The target was a COX assembly mitochondrial protein from Bilateria. The site was a mostly helical surface, bordered by loops, on which hydrophobic side chains lay among charged ones. The binder was a nanobody, numbered here sequentially along its chain.

Target sequence: MLTGDPEDRSLRNIEIDVLIPKKMRDKARDEICTEEVKAFTECCKNSSIFMVITCRKENTALKNCLDKWYQNEEFKNKCKEEYLDERSEFRRTGIPRKHNK

Starting nanobody: QVQLQESGGGLVQPGGSLRLSCAASGDIDSITLIGWYRQSPGKQRELVATIDDDGDTYHVYSVKGRFTISRENAKNAWYLQMNSLKPEDTGVYYCHAFDEGFEESWGQGTQVTVSS

The predicted pose of the binder on its target:
Amino acid sequence: MLTGDPEDRSLRNIEIDVLIPKKMRDKARDEICTEEVKAFTECCKNSSIFMVITCRKENTALKNCLDKWYQNEEFKNKCKEEYLDERSEFRRTGIPRKHNK
Amino acid sequence: QVQLQESGGGLVQPGGSLRLSCAASGDIDSITLIGWYRQSPGKQRELVATIDDDGDTYHVYSVKGRFTISRENAKNAWYLQMNSLKPEDTGVYYCHAFDEGFEESWGQGTQVTVSS
């Protein structure tokens, strides 16, 4: 299988601009801002035609939590290292890491 | 091994609309992210919008509300609907794919020119 260099730790523009930020948002949403996600989701489930107004507070709280962690440099570096480890593992084995949701 | 071909670019007046298309061939089931980038003369290529395999979209602030990225039902084509075009939107627009093998593919680019 033709793959990239498993020892390469550099990042391409798509990885810097899109994939690392996506990993940060997904991890923050799924593992850190879980109370905010729950509150917003439950508000949306329980809302009628006034959902835009009713869930504004919950949406703002979720956005603020995600923005806080998106700006955190230690968190960004952790996500970068996890991304690079996943890429290196694929380049060594050819085995994709599947999404387990 | 994904090949991308853009179409739909052209010359349009300010306030006009264009729809860019990106057709994919090859191992399209491996695509995890499609993006549109643009490059204006003398500037670096910049992100415009993305759509992932969950259907989640992201649009940069300068195009939010005016541009919409979408996916065709057959999953071999993607679109960028561009409304309310401005001269600063002028540039070469590139379709970009990232796959589960951490490989990227770029289209050849299509020129969009917004001029009165």
């Amino acid at each position: 299988m033709l793959t990239g260099d498993p020892e390469d730790r550099s990042l391409r523009n798509i990885e810097i601009d899109v994939l690392i930020p996506k990993k940060m948002r997904d991890k923050a949403r799924d593992e850190i801002c879980t109370e905010e996600v729950k509150a917003f989701t439950e508000c949306c489930k329980n809302s009628s035609i006034f959902m835009v107004i009713t869930c504004r507070k919950e949406n703002t709280a979720l956005k603020n939590c995600l923005d806080k962690w998106y700006q955190n440099e230690e968190f960004k570096n952790k996500c970068k290292e996890e991304y690079l480890d996943e890429r290196s593992e694929f380049r060594r084995t050819g085995i994709p890491r599947k999404h387990n949701k | 091994q994904v090949q991308l071909q853009e179409s739909g670019g052209g010359l349009v007046q300010p306030g006009g609309s264009l729809r860019l298309s990106c057709a994919a061939s090859g191992d399209i089931d491996s695509i995890t992210l499609i993006g549109w980038y643009r490059q204006s003369p003398g500037k670096q290529r910049e992100l415009v919008a993305t759509i992932d395999d969950d259907g989640d979209t992201y649009h940069v602030y300068s195009v939010k509300g005016r541009f919409t990225i979408s996916r065709e039902n057959a999953k071999n084509a993607w679109y960028l609907q561009m409304n309310s075009l401005k001269p600063e939107d002028t540039g070469v627009y590139y379709c970009h794919a990232f796959d589960e093998g951490f490989e990227e593919s770029w289209g050849q680019g299509t020129q969009v020119t917004v001029s009165s």

All structures and binding outcomes were predictions, with no experimental measurements behind them. Each trial made swaps in the working design, the best binder up to that point, and was compared with it.

## Trial 1: positions 98 and 102

With F98->L + F102->L, predicted affinity fell sharply below that of the starting design. In CDR3, F98 had rested against target I14, E15 and L19, and F102 against target Y83, R87 and F90. The variant could not be placed reliably. Leucine is hydrophobic but lacks a broad, flat ring, which was probably needed at one or both positions.

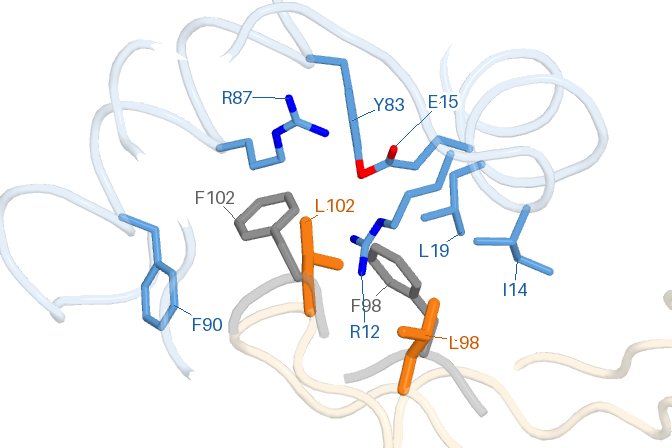
F102->L and F98->L near target I14, L19, Y83 and F90, with old side chains gray, new ones orange and target residues blue. Only one of the repeated predictions is pictured each time, with dashes for its possible hydrogen bonds; some don't hold up in repeat predictions, and the text doesn't count them.

## Trial 2: positions 52 and 56

Once D52->L + D56->E was introduced, the modelled interaction strengthened. In CDR2, L52 gave up the aspartate's salt bridge to target K22 but still lay against that lysine, and binder D54 took up the pairing. D56 had made no steady contact, whereas the longer E56 bridged to target K22 and R25. These gains apparently outweighed lost contacts from binder L33, Y37 and L47 to target V18 and I14. The variant became the working design.

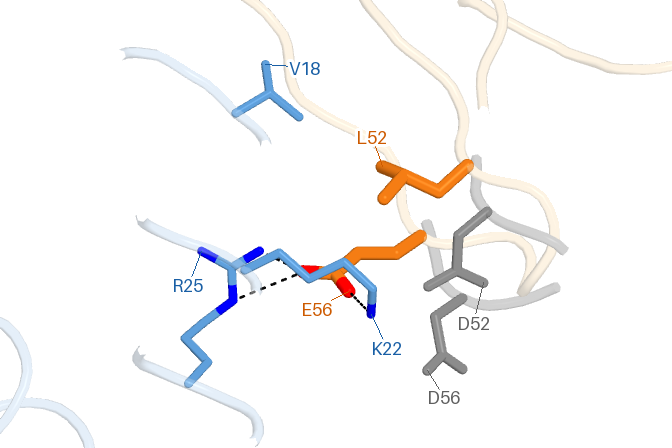
D52->L and D56->E beside target V18, K22 and R25.

## Trial 3: positions 33 and 102

The binder with L33->A + F102->Y was a stronger predicted hit, and both swaps were kept. Y102 preserved the ring's contacts and the backbone hydrogen bond to target R12. In CDR1, A33 only grazed target I14, where leucine had met I14 and L19, while binder L52 and Y58 gained contact with target V18. The smaller side chain may have let CDR2 settle closer, though neither swap was tested alone.

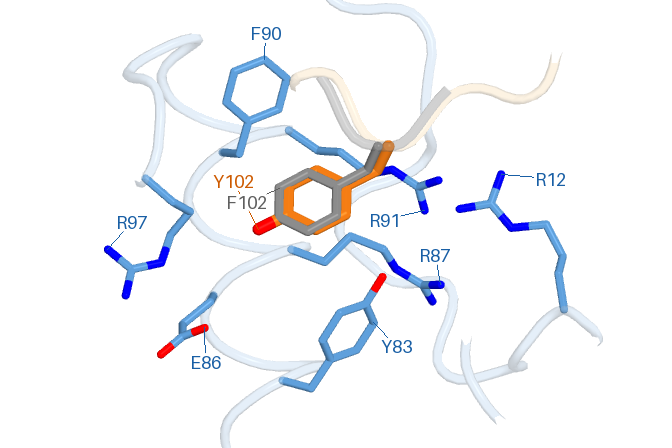
F102->Y among target R12, Y83, R87 and F90.

## Trial 4: positions 58, 101 and 102

The next trial, Y58->L + G101->K + Y102->V, badly hurt predicted binding. No dependable complex emerged. The swaps removed rings from target V18 and from the Y83, R87 and F90 patch, and replaced a flexible glycine with a positive residue near target arginines. Any of these could have contributed.

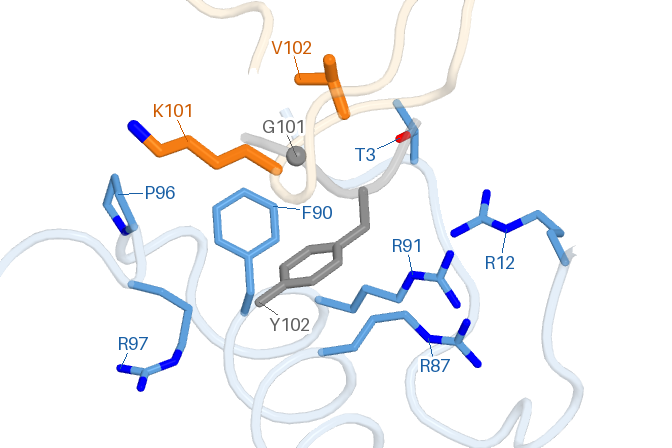
Y102->V and G101->K laid onto the earlier design's pose, near target R12, R87, F90 and R91.

## Trial 5: positions 52, 56 and 104

Given L52->I + E56->R + E104->G, the binder was expected to bind worse. I52 kept the leucine's contacts, but R56 put positive charge near target K22, R25 and R29, and binder D54 lost its salt bridge. G104 largely withdrew from target R12. New bridges from R56 to target D26 and from binder E103 to target R91 seemingly could not offset the repulsion and losses.

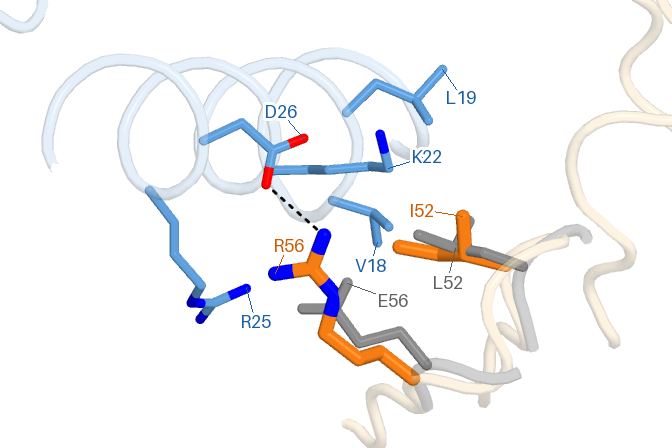
E56->R and L52->I beside target V18, K22, R25 and D26.

## Trial 6: positions 34 and 53

With I34->V + D53->S present, the predicted hold on the target stayed about the same. Position 34 made no steady contact in either form, and serine lost only the aspartate's glancing touch on target K98. Both positions seemed peripheral, and the working design was unchanged.

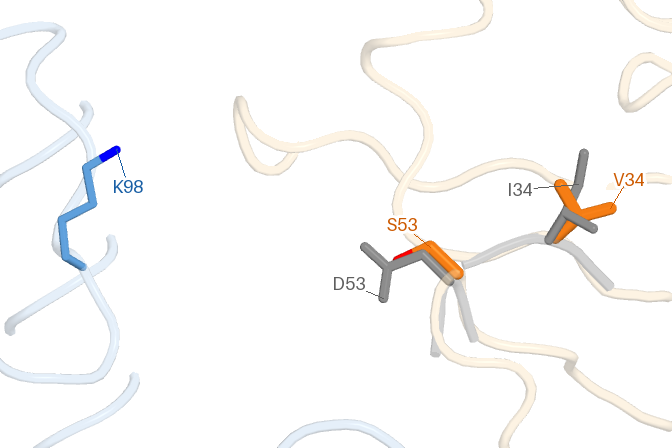
D53->S and I34->V, shown with target K98.

## Trial 7: positions 98 and 102

For F98->I + Y102->N, computed affinity was greatly diminished. The variant had no trustworthy placement. Branched isoleucine and small, polar asparagine probably could not cover the surfaces that the rings had occupied, echoing the first trial.

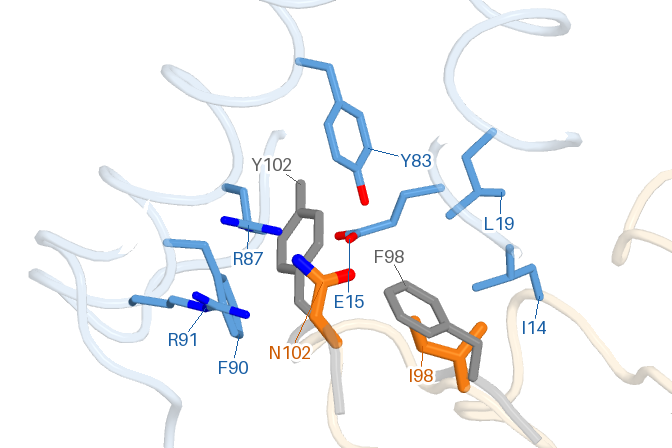
Y102->N and F98->I near target I14, L19, Y83 and F90.

## Trial 8: positions 50 and 52

After T50->L + L52->I, the modelled interaction weakened. L50 reached target I14 as well as V18, but I52 lost V18 and retained only target K22. Since I52 had reached V18 in trial 5, the bulkier neighbour may have crowded it away.

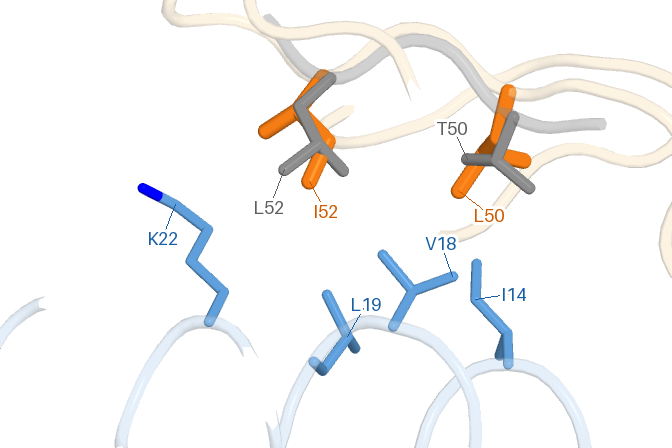
L52->I and T50->L beside target I14, V18 and K22.

## Trial 9: positions 52, 56 and 102

The binder carrying L52->E + E56->D + Y102->F was a weaker predicted hit. E52 lost target V18 and formed no salt bridge with K22. D56 kept the bridges to target K22 and R25 but sat near the like-charged D26. F102 preserved the tyrosine's contacts and added target E86, so the CDR2 swaps seemed the likelier cause.

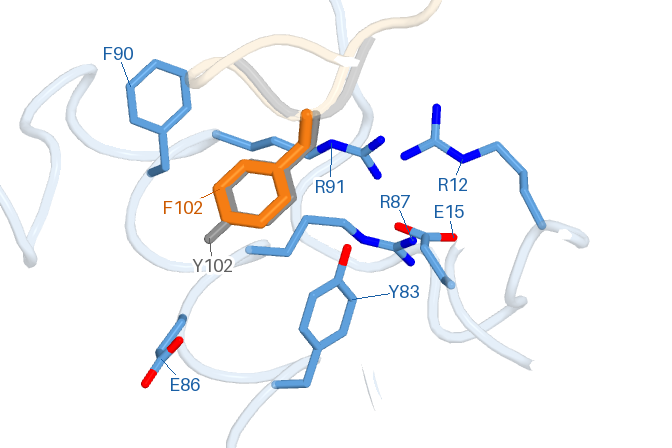
Y102->F among target Y83, E86, R87 and F90.

## Trial 10: positions 101 and 102

Turning to G101->R + Y102->D, the pair hurt predicted binding. R101 leaned on target F90, which glycine had only brushed, and D102 formed salt bridges with target R12 and R91. However, D102 lost target Y83 and approached the negative E15, with which binder F98 also lost contact. Charge pairing appeared a poor substitute for the ring.

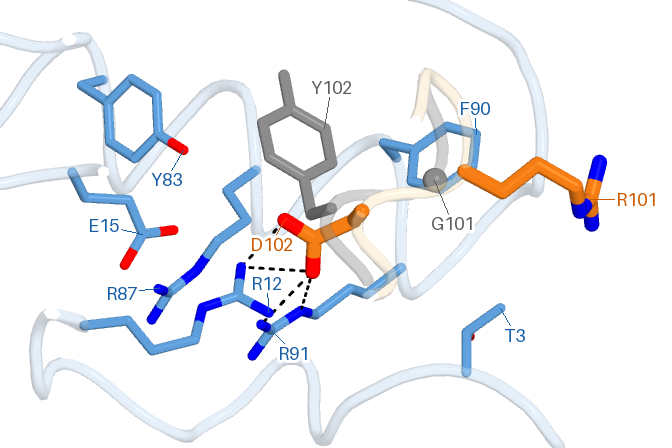
Y102->D and G101->R near target R12, E15, Y83, F90 and R91.

## Trial 11: positions 52 and 100

If given L52->F + E100->G, the binder was expected to bind much as before. F52 met target V18 and K22 as leucine had, while G100 lost the salt bridge to target K98. Binder L47 replaced Y58 against V18, and F98 and E104 left target R12. Position 52 thus seemed to tolerate a larger hydrophobic residue, but the swaps were not kept.

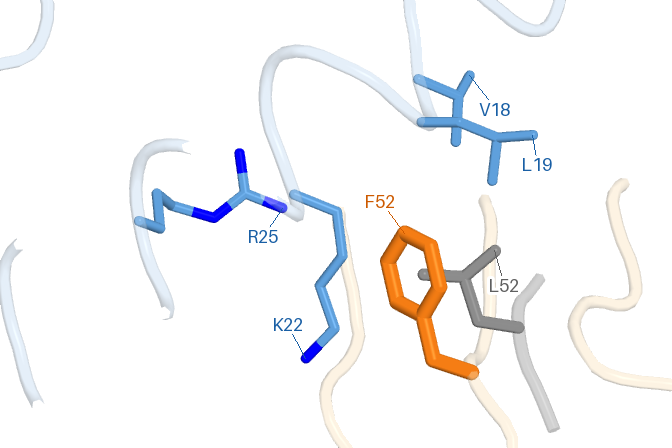
L52->F beside target V18, L19 and K22.

## Trial 12: positions 98 and 104

With F98->W + E104->S in place, the predicted hold loosened greatly. W98 met the same target residues as phenylalanine, namely R12, I14, E15 and L19, while S104 scarcely reached R12. The larger ring may have fitted poorly, or the glutamate's charge near R12 may have been missed, but the contacts did not explain so large a drop.

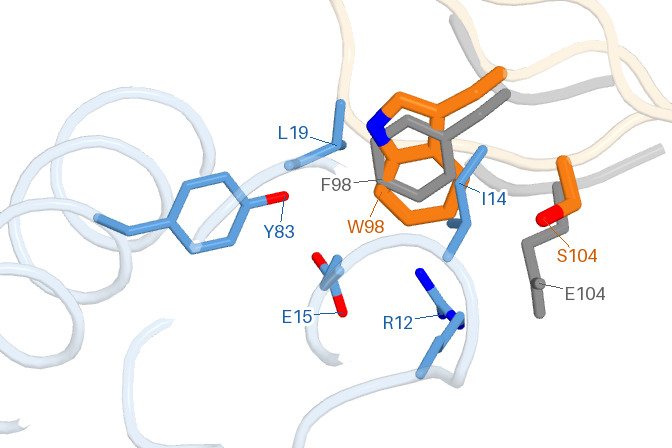
F98->W and E104->S near target R12, I14, E15 and L19.

## Trial 13: positions 56, 103 and 104

Under E56->Y + E103->Q + E104->W, predicted affinity dropped steeply. Y56 touched target K22 but could not form the salt bridges to K22 and R25. Q103 kept a hydrogen bond to target T3. W104 lay against target R12, yet binder F98 lost that arginine and Y102 lost its backbone hydrogen bond to it. Removing acids opposite a basic surface and disturbing R12 were both plausible costs.

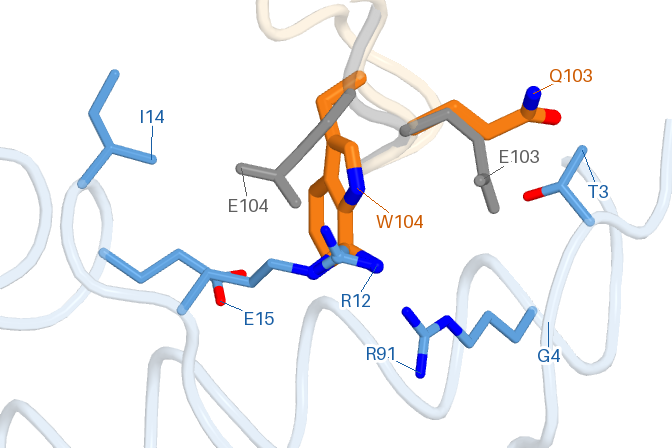
E103->Q and E104->W near target T3, G4, R12 and R91.

## Trial 14: positions 31, 53 and 100

Once I31->L + D53->S + E100->Q was introduced, the modelled interaction grew stronger, and this variant became the working design. Neither L31 nor S53 made steady contact, and Q100 exchanged a salt bridge with target K98 for a faint touch on F90. These contacts did not account for the gain. An effect on loop shape was possible, but no single swap could be credited.

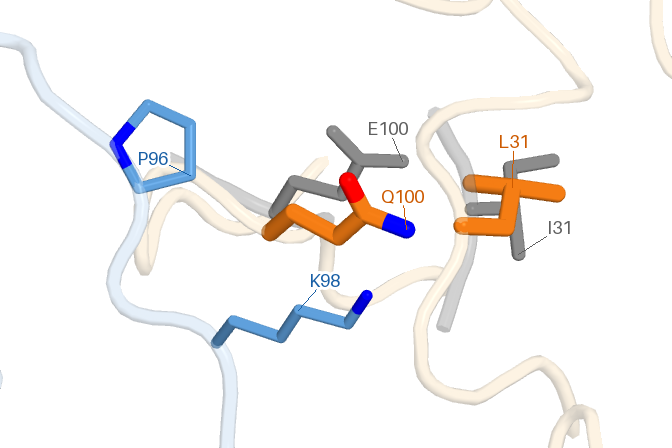
E100->Q and I31->L, shown with target P96 and K98.

## Trial 15: positions 58 and 98

The binder bearing Y58->F + F98->Y was a weaker predicted hit. F58 kept target V18 but lost D17. Y98 gained hydrogen bonds to target R12, E15 and Y83 while staying against I14, E15 and L19. Burying a hydroxyl means stripping away its water, a cost these bonds may not have repaid, although the loss at position 58 could equally have been responsible.

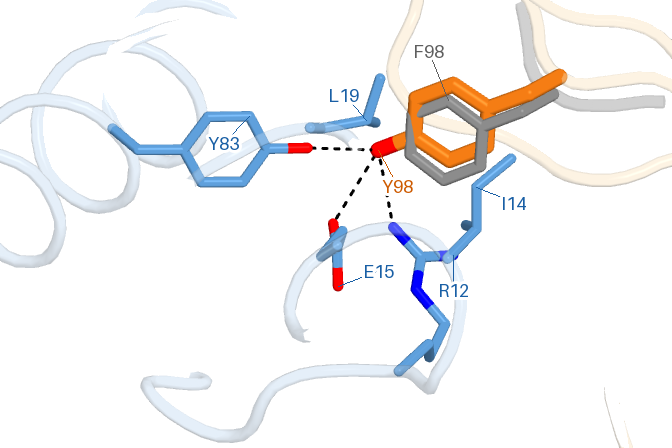
F98->Y among target R12, I14, E15, L19 and Y83.

## Trial 16: positions 52, 58 and 104

The combination L52->R + Y58->F + E104->N severely hurt predicted binding. No reliable arrangement was found. Arginine would have brought positive charge beside target K22, where leucine had offered a hydrophobic surface. The other swaps removed a hydroxyl near target D17 and an acid near R12, so the cause could not be isolated.

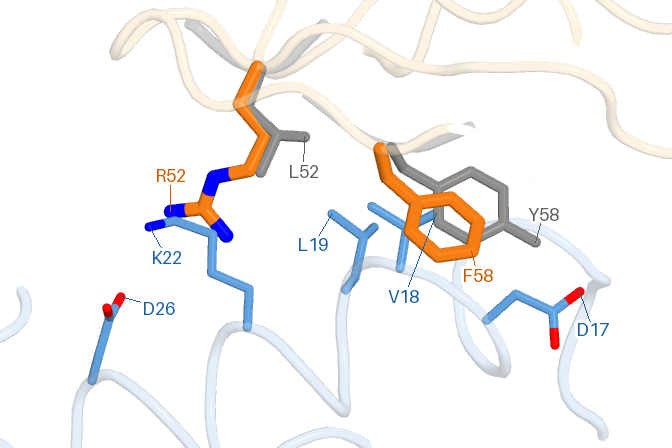
L52->R and Y58->F laid onto the earlier design's pose, near target D17, V18 and K22.

## What the predictions favored

The best design came from trial 14 and carried I31->L + L33->A + D52->L + D53->S + D56->E + E100->Q + F102->Y. It was predicted to bind far better than the start, with a confidently modelled interface.

Final nanobody: QVQLQESGGGLVQPGGSLRLSCAASGDIDSLTAIGWYRQSPGKQRELVATILSDGETYHVYSVKGRFTISRENAKNAWYLQMNSLKPEDTGVYYCHAFDQGYEESWGQGTQVTVSS

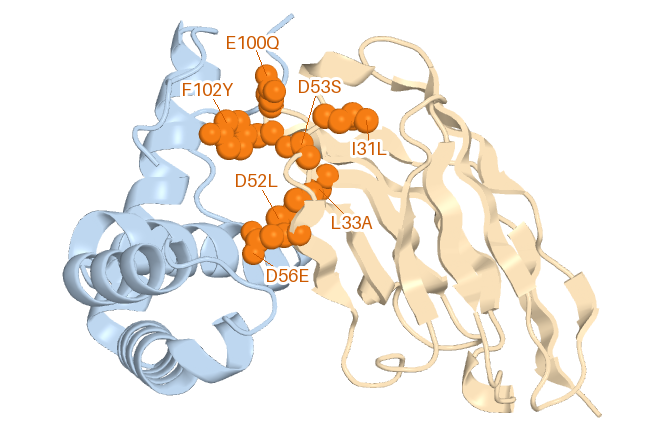
The final complex, with the target pale blue, the binder pale orange and side chains differing from the start as orange spheres.

The predictions favored aromatic residues at binder positions 98 and 102: phenylalanine at 98 against target R12, I14, E15 and L19, and tyrosine or possibly phenylalanine at 102 against Y83, R87 and F90. In CDR2 they favored leucine or phenylalanine at 52, with T50 and Y58 alongside it around target V18, and acidic D54 and E56 facing target K22 and R25. Binder E104 beside target R12 also appeared worth keeping, since every variant replacing it fared worse.

The changes to avoid were loss of either CDR3 ring, a larger or more polar ring at 98, added bulk at 50, and positive charge at 52 or 56. Because swaps were always made in groups, these preferences remained inferences.